The target is a plasmid stabilization system protein from Pseudomonadota, or possibly one domain of it. The binding site spans two helices, the loop between them and a short strand near the N-terminus.

Target sequence: MKPAVFHPEALAELQEQAVFYEERSAGLGERFAVQVEAAVSLAVSMPGIGSPYRHGTRRVLPKDFPHSVVYREMADSLVILAVAPFKRKPAYWRHRK

Starting design, an 83-residue helical minibinder: MSRRDRRLIRRYLRRFRRRARRAIRRALRRGRSPREIFFILVRAILEFLRPLRRSIDSDEVREELRELALEEAARMIEEVMRR

Modelled complex:
Amino acid sequence: MKPAVFHPEALAELQEQAVFYEERSAGLGERFAVQVEAAVSLAVSMPGIGSPYRHGTRRVLPKDFPHSVVYREMADSLVILAVAPFKRKPAYWRHRK
Amino acid sequence: MSRRDRRLIRRYLRRFRRRARRAIRRALRRGRSPREIFFILVRAILEFLRPLRRSIDSDEVREELRELALEEAARMIEEVMRR
Repeated sequence: MKPAVFHPEALAELQEQAVFYEERSAGLGERFAVQVEAAVSLAVSMPGIGSPYRHGTRRVLPKDFPHSVVYREMADSLVILAVAPFKRKPAYWRHRK
Repeated sequence: MSRRDRRLIRRYLRRFRRRARRAIRRALRRGRSPREIFFILVRAILEFLRPLRRSIDSDEVREELRELALEEAARMIEEVMRR
């Protein structure tokens, strides 16, 4: 199984979005983080499970949250490029490698 | 921002660093992957910020604590990734 590697901007998105949800309701940020973690674990265990997406990526959706975990499989790793809110511009993350 | 506020900020961040680093060391001893440690750190950030709404009235101080905690977490992640 290839290790998951977060692009620094994707990790920042995870942290900032979790904080945003927690500020709205106690415990919601923790639920968000749990669902993102489950989505990443699924992608790591089954890299082909995500839907084909833009720029040679795939995406999996955390349960109950309007975000995409955007990833690309590399030879030695699975790179998490974004934890992308549905309402952001499509492929705003496209320059991330 | 007052001198008292700055002292408060430093005290809170020192406690956050101490607790977060302890959680990371514990996770490393248990053989957790870097990925798992990232999520442990997210949880540590949330646990740090949650009580601030009741304990700190100033939006400015709370926002500063949030920003500095995120910066501290980024440094800790860099340290984990160097292993």

All structures and outcomes here are computed, so experiments might show different effects on binding. Every mutation is in the binder, and each variant is built from and compared with the current lead, initially the starting design.

Q: What does R35A+F39W do in helix 2?

A: The variant is predicted to bind much more weakly and is dropped. In the lead, Arg35 hydrogen-bonds to target Ser41, while Phe39 rests against target Phe6, Leu14, Ala33, Val36 and Glu37. Alanine cannot make that bond and tryptophan needs more room, but the variant cannot be placed reliably on the target, and the two effects cannot be separated.

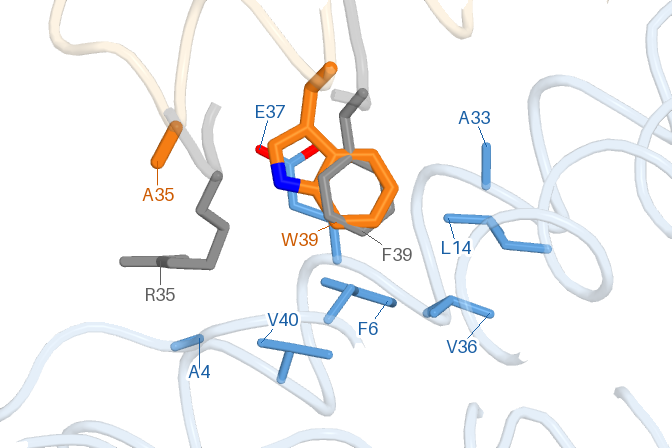
R35A+F39W near target Phe6, Leu14, Val36 and Glu37, with old side chains gray, new ones orange and target residues blue. The close-ups each come from a single predicted structure, whose polar contacts are dashed; the text follows the consensus of the predictions, so the two can differ.

Q: How does E63R, in helix 3, fare?

A: It is predicted to improve binding and becomes the current lead. Neither Glu63 nor Arg63 keeps a steady contact with the target, though the binder's Arg66 now also lies against target Glu23. The charge reversal may suit this glutamate-rich site from a distance.

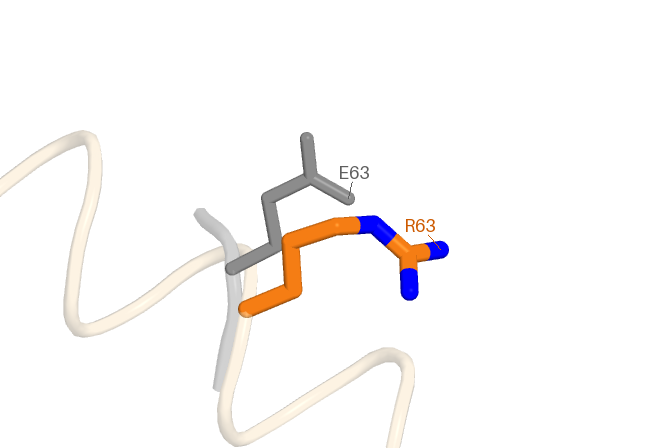
E63R, with no target residue close enough to draw.

Q: What happens with R50E in helix 2?

A: Binding is predicted to be far weaker, so the lead stays. The binder's Arg50 forms salt bridges with target Glu22 and Glu30, whereas Glu50 only grazes Glu22. An acid facing these acids probably replaces attraction with repulsion.

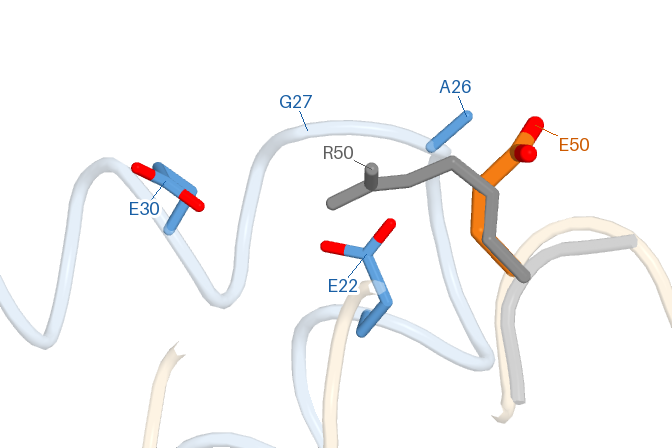
R50E beside target Glu22, Ala26, Gly27 and Glu30.

Q: What comes of R66L+L70N in helix 3?

A: The pair is predicted to impair binding severely and is discarded. The lead's Arg66 lies against target Val19 and makes a salt bridge to target Glu23, and its Leu70 touches target Gln15. The variant has no dependable modelled position. Losing the charge, the nonpolar contact or both could be responsible.

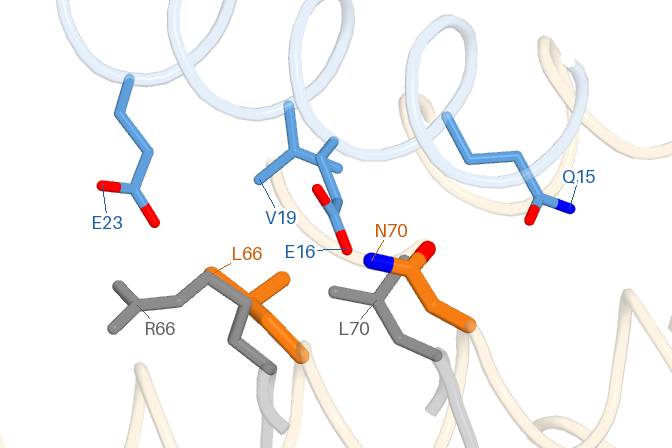
R66L+L70N near target Gln15, Glu16, Val19 and Glu23.

Q: How does L46M, in helix 2, compare?

A: It is predicted to bind much worse and is not kept. Like Leu46, Met46 meets target Ala18, Val19, Glu22, Gly29 and Glu30. Elsewhere, the binder's Val42 loses target Leu14, its Ile77 loses target Leu11, and its Glu47 approaches the like-charged target Glu30, although its Phe38 gains target Leu14 and Gln15. The longer side chain may shift how the whole binder sits.

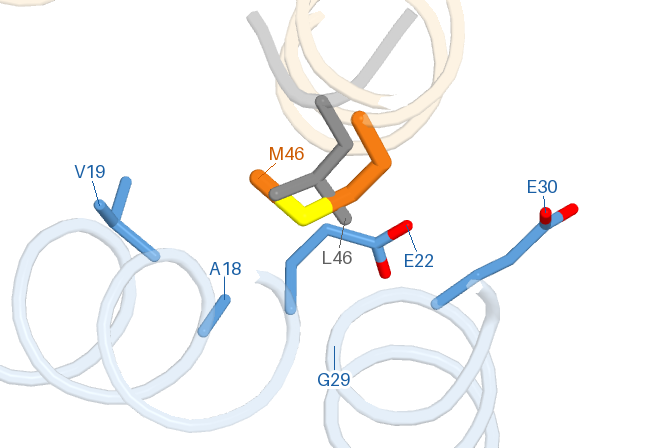
L46M with target Ala18, Val19, Glu22, Gly29 and Glu30.

Q: What is the effect of L49T in helix 2?

A: This variant is predicted to bind far more weakly, leaving the lead unchanged. Leu49 covers target Val19, but Thr49 makes no lasting contact, and the binder's Arg66 also loses Val19. A small, polar side chain seems a poor cover for this hydrophobic spot.

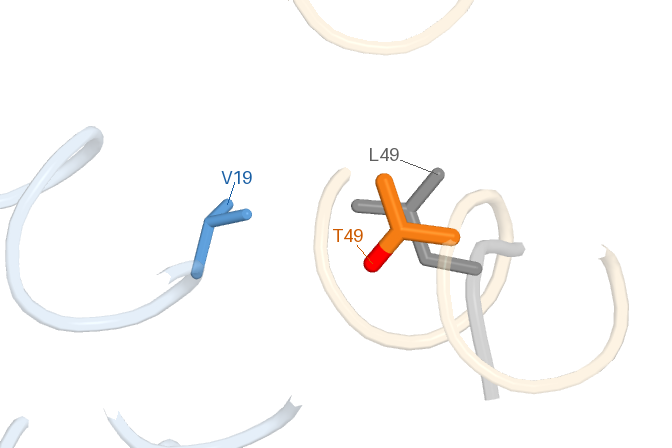
L49T next to target Val19.

Q: What about F38L+L41E+R50K+I77M, across helices 2 and 3?

A: It is predicted to bind about as well as the lead, which stays. Leu38 retains the contacts of Phe38 with target Phe6 and Leu11, and Met77 touches Leu11 as Ile77 does. Glu41 gives up Leu41's faint contact with target Gln15. Lys50 loses the arginine's salt bridges and only brushes target Glu22, while the binder's Arg66 lies less closely against target Glu23. Positive charge at 50 may matter more than exact pairing, though the mutations could offset one another.

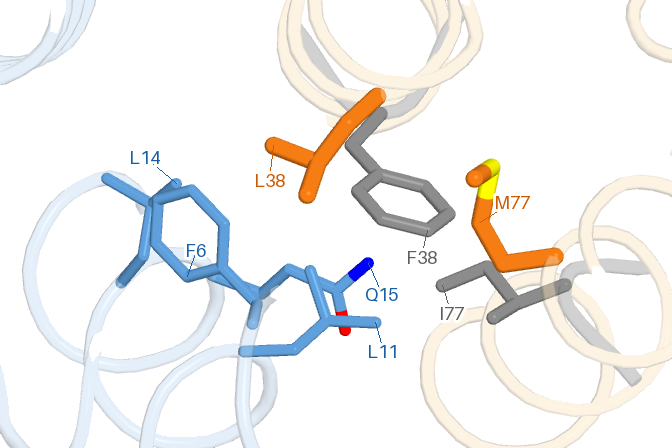
F38L and I77M near target Phe6, Leu11, Leu14 and Gln15.

Q: Where does L41R+L46M, in helix 2, lead?

A: It is predicted to bind much worse and is set aside. The lead's Leu41 grazes target Gln15 and its Leu46 sits by target Ala18 and Gly29, but no trustworthy complex emerges for the variant. L46M alone is already predicted to be very costly, so little can be concluded about Arg41.

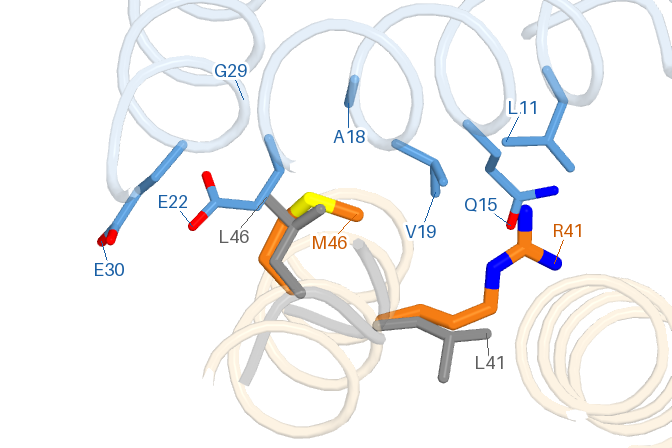
L41R+L46M near target Gln15, Ala18, Val19, Gly29 and Glu30.

Q: What does I77L do in helix 3?

A: It is predicted to impair binding greatly, and Ile77 stays. Both isomers touch target Leu11, and the binder's Phe39 even gains a contact with target Ala33. The contacts do not explain the loss.

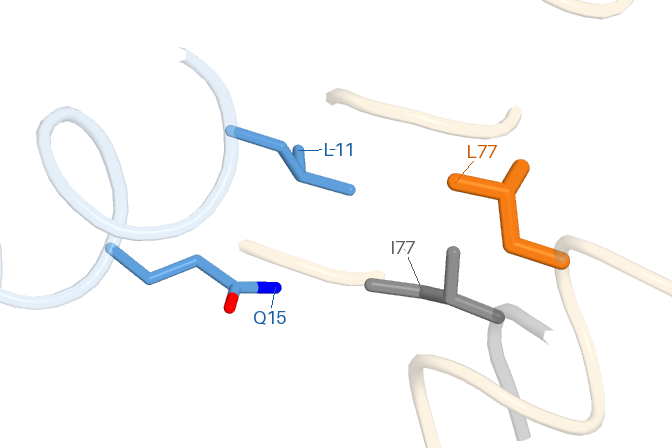
I77L beside target Leu11 and Gln15.

Q: How does L46V+M81R, in helices 2 and 3, fare?

A: This pair is predicted to bind more tightly and becomes the current lead. Val46 keeps the leucine's contacts with target Ala18, Glu22, Gly29 and Glu30, giving up Val19. Met81 has no steady partner, but Arg81 hydrogen-bonds to the backbone of target Phe6. The binder's Arg50 also settles against target Glu22, although its Glu47 nears target Glu30. A compact fit at 46 and the new hydrogen bond are both plausible contributors.

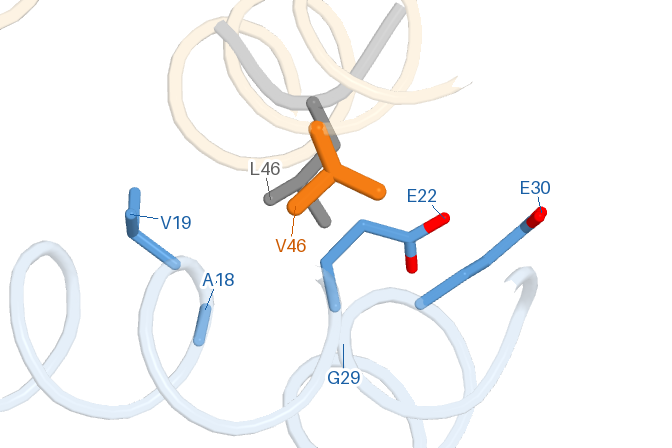
L46V with target Ala18, Val19, Glu22, Gly29 and Glu30.

Q: What happens with F39W by itself?

A: Binding is predicted to be much weaker, so Phe39 remains. Trp39 keeps the phenylalanine's contacts with target Phe6, Leu14, Val36 and Glu37 and adds Ala33, while the binder's Phe38 gains target Leu14. However, the binder's Val46 loses target Glu30, its Arg50 loses target Ala26, and its Arg81 loses the backbone hydrogen bond. With these neighbours, the larger ring may nudge the binder out of position.

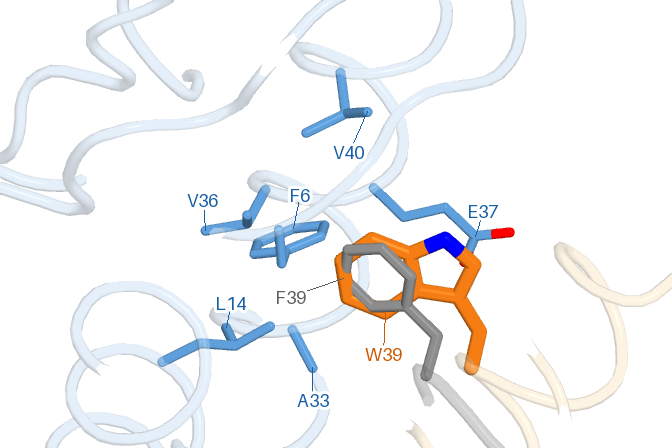
F39W among target Phe6, Leu14, Ala33, Val36, Glu37 and Val40.

Q: How does R81Y, near the end of helix 3, compare?

A: It is predicted to bind far worse and is dropped. Tyr81 only skims target Phe6, losing the arginine's hydrogen bond to that backbone. A new bond from the binder's Arg53 to the backbone of target Glu23 apparently cannot compensate. This suggests that Arg81 contributes in its own right.

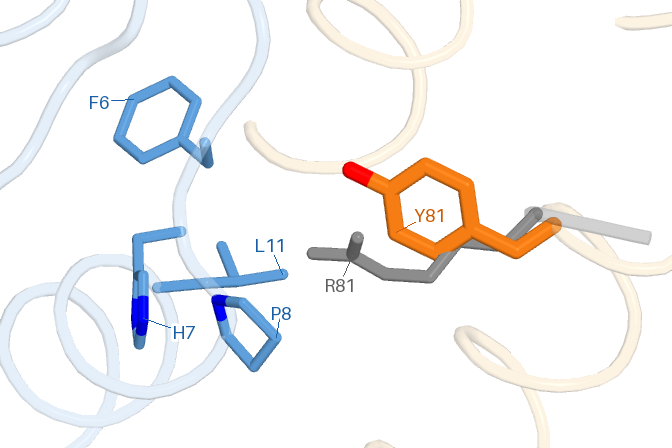
R81Y near target Phe6, His7, Pro8 and Leu11.

Q: What comes of R43M+I45Q+V46K+R81Y, in helices 2 and 3?

A: Together they are predicted to impair binding severely, and the lead stands. The variant's placement is uncertain. It replaces Arg43, which forms a salt bridge with target Glu37, Ile45, which touches target Gln15, and Val46, where a long, charged lysine may not fit. It also includes R81Y, already unfavorable alone, so the other mutations cannot be judged individually.

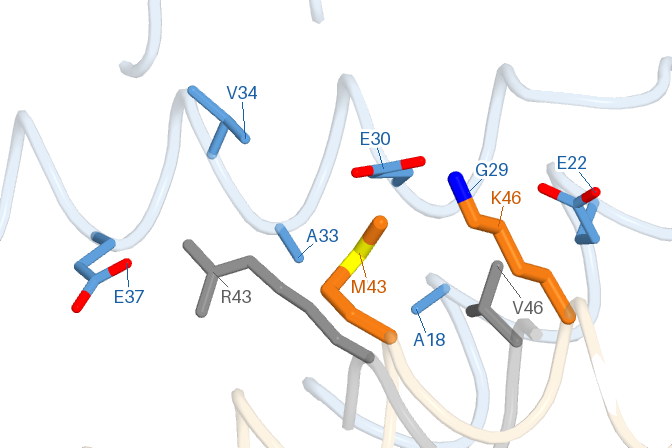
R43M and V46K, laid onto the lead's pose, near target Ala18, Glu22, Glu30 and Glu37.

Q: What about L41I+I45L+V46S+R66F, also in helices 2 and 3?

A: The variant is predicted to bind much more weakly and is not kept. In the lead, Leu41 and Ile45 lie by target Gln15, Val46 by target Ala18 and Gly29, and Arg66 by target Val19. Serine offers less nonpolar surface and phenylalanine removes a positive charge, but without a reliable modelled complex these remain only possible causes.

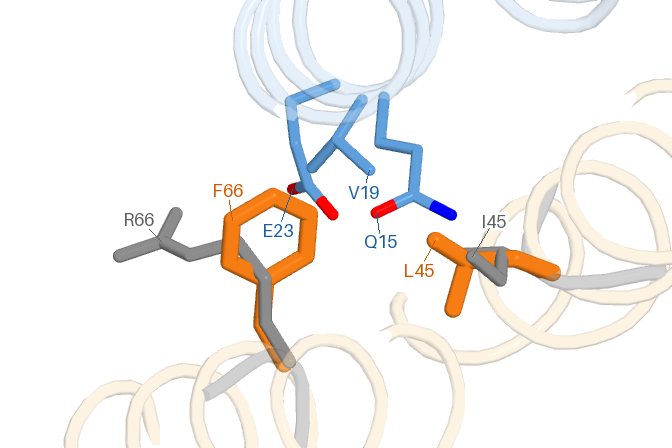
I45L and R66F, laid onto the lead's pose, near target Gln15, Val19 and Glu23.

Q: What is the effect of R43Y in helix 2?

A: It is predicted to bind better and takes over as the current lead. Arg43 makes a salt bridge to target Glu37. Tyr43 hydrogen-bonds to the same residue and also lays its ring against target Glu30, Ala33 and Val34. The binder's Arg53 gains a hydrogen bond to the backbone of target Glu23. Tyrosine probably suits this spot because it covers nonpolar surface while still giving the acid a partner.

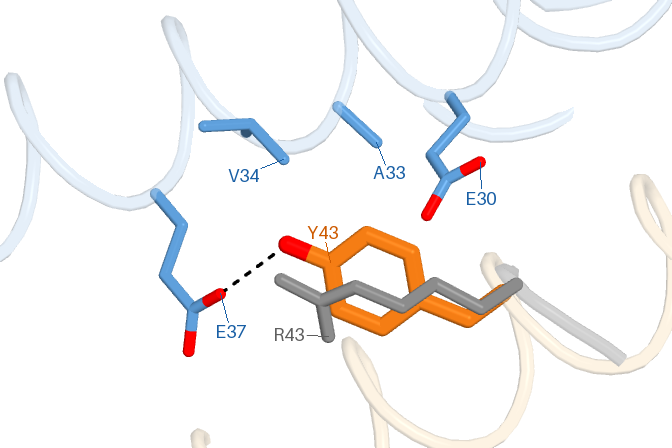
R43Y with target Glu30, Ala33, Val34 and Glu37.

Q: How does R35F+F38D+F39W+L49V, all in helix 2, fare?

A: The set is predicted to improve binding and is carried forward as the current lead. Arg35 touches target Ala4 and hydrogen-bonds to target Ser41, whereas Phe35 gives up that bond and spreads over target Ala4, Val5, Phe6 and Val40. Asp38 still meets target Phe6 and Leu11, Trp39 adds target Val40 to the contacts of Phe39, and Val49 keeps target Val19 and adds Glu22.

Elsewhere in the binder, Arg53 gains a salt bridge to target Glu23, Ile45 shifts from target Gln15 to Val19, and Leu70 picks up Gln15. Binder Tyr43 and Glu47 both move away from target Glu30. Since F39W alone is predicted to be harmful, context seems to matter: perhaps the smaller residue at 38 makes room. No single mutation can take the credit.

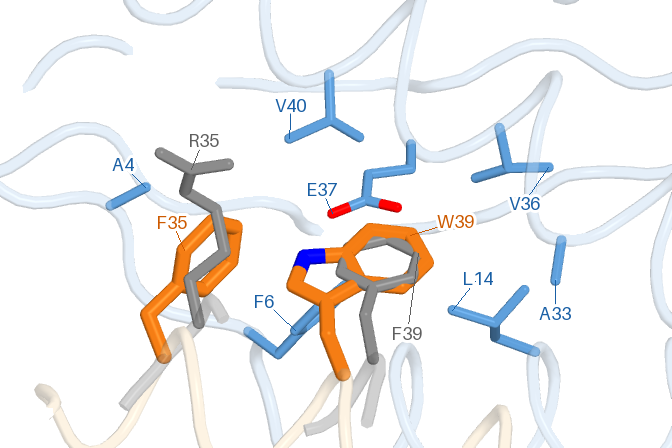
R35F and F39W among target Ala4, Phe6, Leu14, Val36, Glu37 and Val40.

Q: What does R26E do in helix 1?

A: It is predicted to leave binding essentially unchanged, and the lead stays. Neither Arg26 nor Glu26 has a steady contact with the target, so this charge probably lies too far from the site to matter.

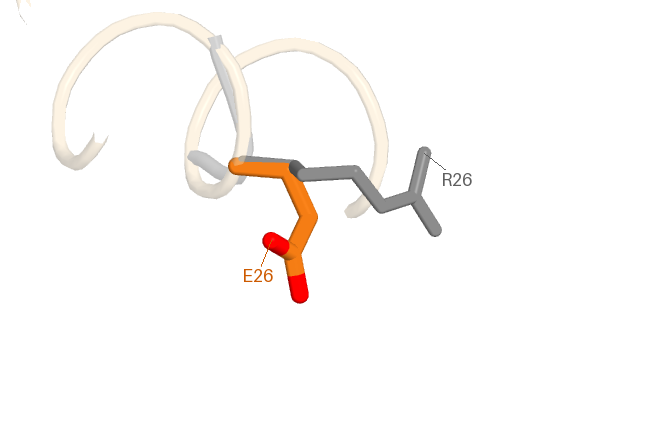
R26E, with no target residue near enough to draw.

Q: What happens with F35R+I77A, in helices 2 and 3?

A: The pair is predicted to bind more weakly and is dropped. Arg35 retains target Ala4 but loses the phenylalanine's contacts with target Val5, Phe6 and Val40. Ala77 hardly reaches target Leu11, which Ile77 covers, and the binder's Asp38 loses target Phe6. Both mutations remove nonpolar contact, so either or both may account for the decline.

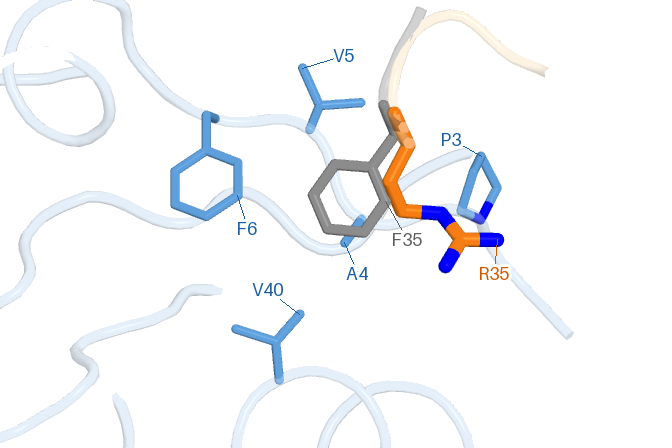
F35R near target Pro3, Ala4, Val5, Phe6 and Val40.

The best design overall carries R35F+F38D+F39W+R43Y+L46V+L49V+E63R+M81R. It is predicted to bind far more tightly than the starting design, with a confidently modelled interface.

Final sequence: MSRRDRRLIRRYLRRFRRRARRAIRRALRRGRSPFEIDWILVYAIVEFVRPLRRSIDSDEVRRELRELALEEAARMIEEVRRR

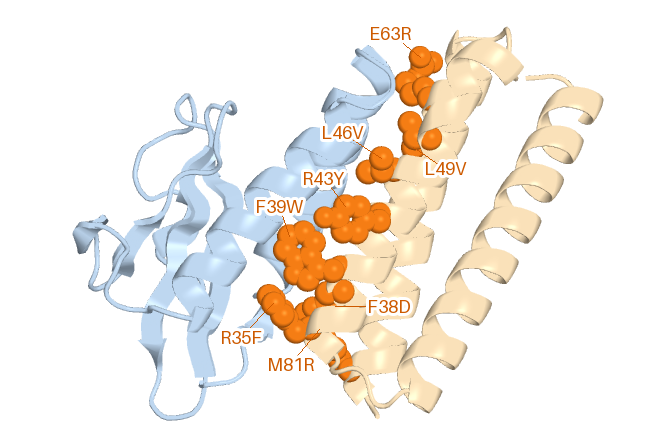
The whole final complex, with the target pale blue, the binder pale orange and side chains that differ from the start as orange spheres.

For this target, the predictions favor a binder whose helix 2 covers the nonpolar surface. Aromatics at binder positions 35 and 39 meet the patch around target Phe6 and Val40, with tryptophan at 39 favored only in a combination that includes Phe35 and Asp38. Binder Val42 touches target Leu14, and binder Tyr43 covers target Ala33 and Val34 while hydrogen-bonding to Glu37. Compact hydrophobic side chains suit binder position 46, against target Ala18 and Gly29, and 49, against target Val19. From helix 3, Leu70 and Ile77 cover target Gln15 and Leu11, and Arg81 reaches the backbone of target Phe6.

The predictions also favor positive charge toward target Glu22, Glu23 and Glu30, supplied by binder Arg50, Arg53 and Arg66, with possible indirect help from Arg63. They disfavor glutamate at binder position 50, methionine at 46, threonine at 49, leucine at 77, tyrosine at 81, and enlarging the ring at 39 on its own.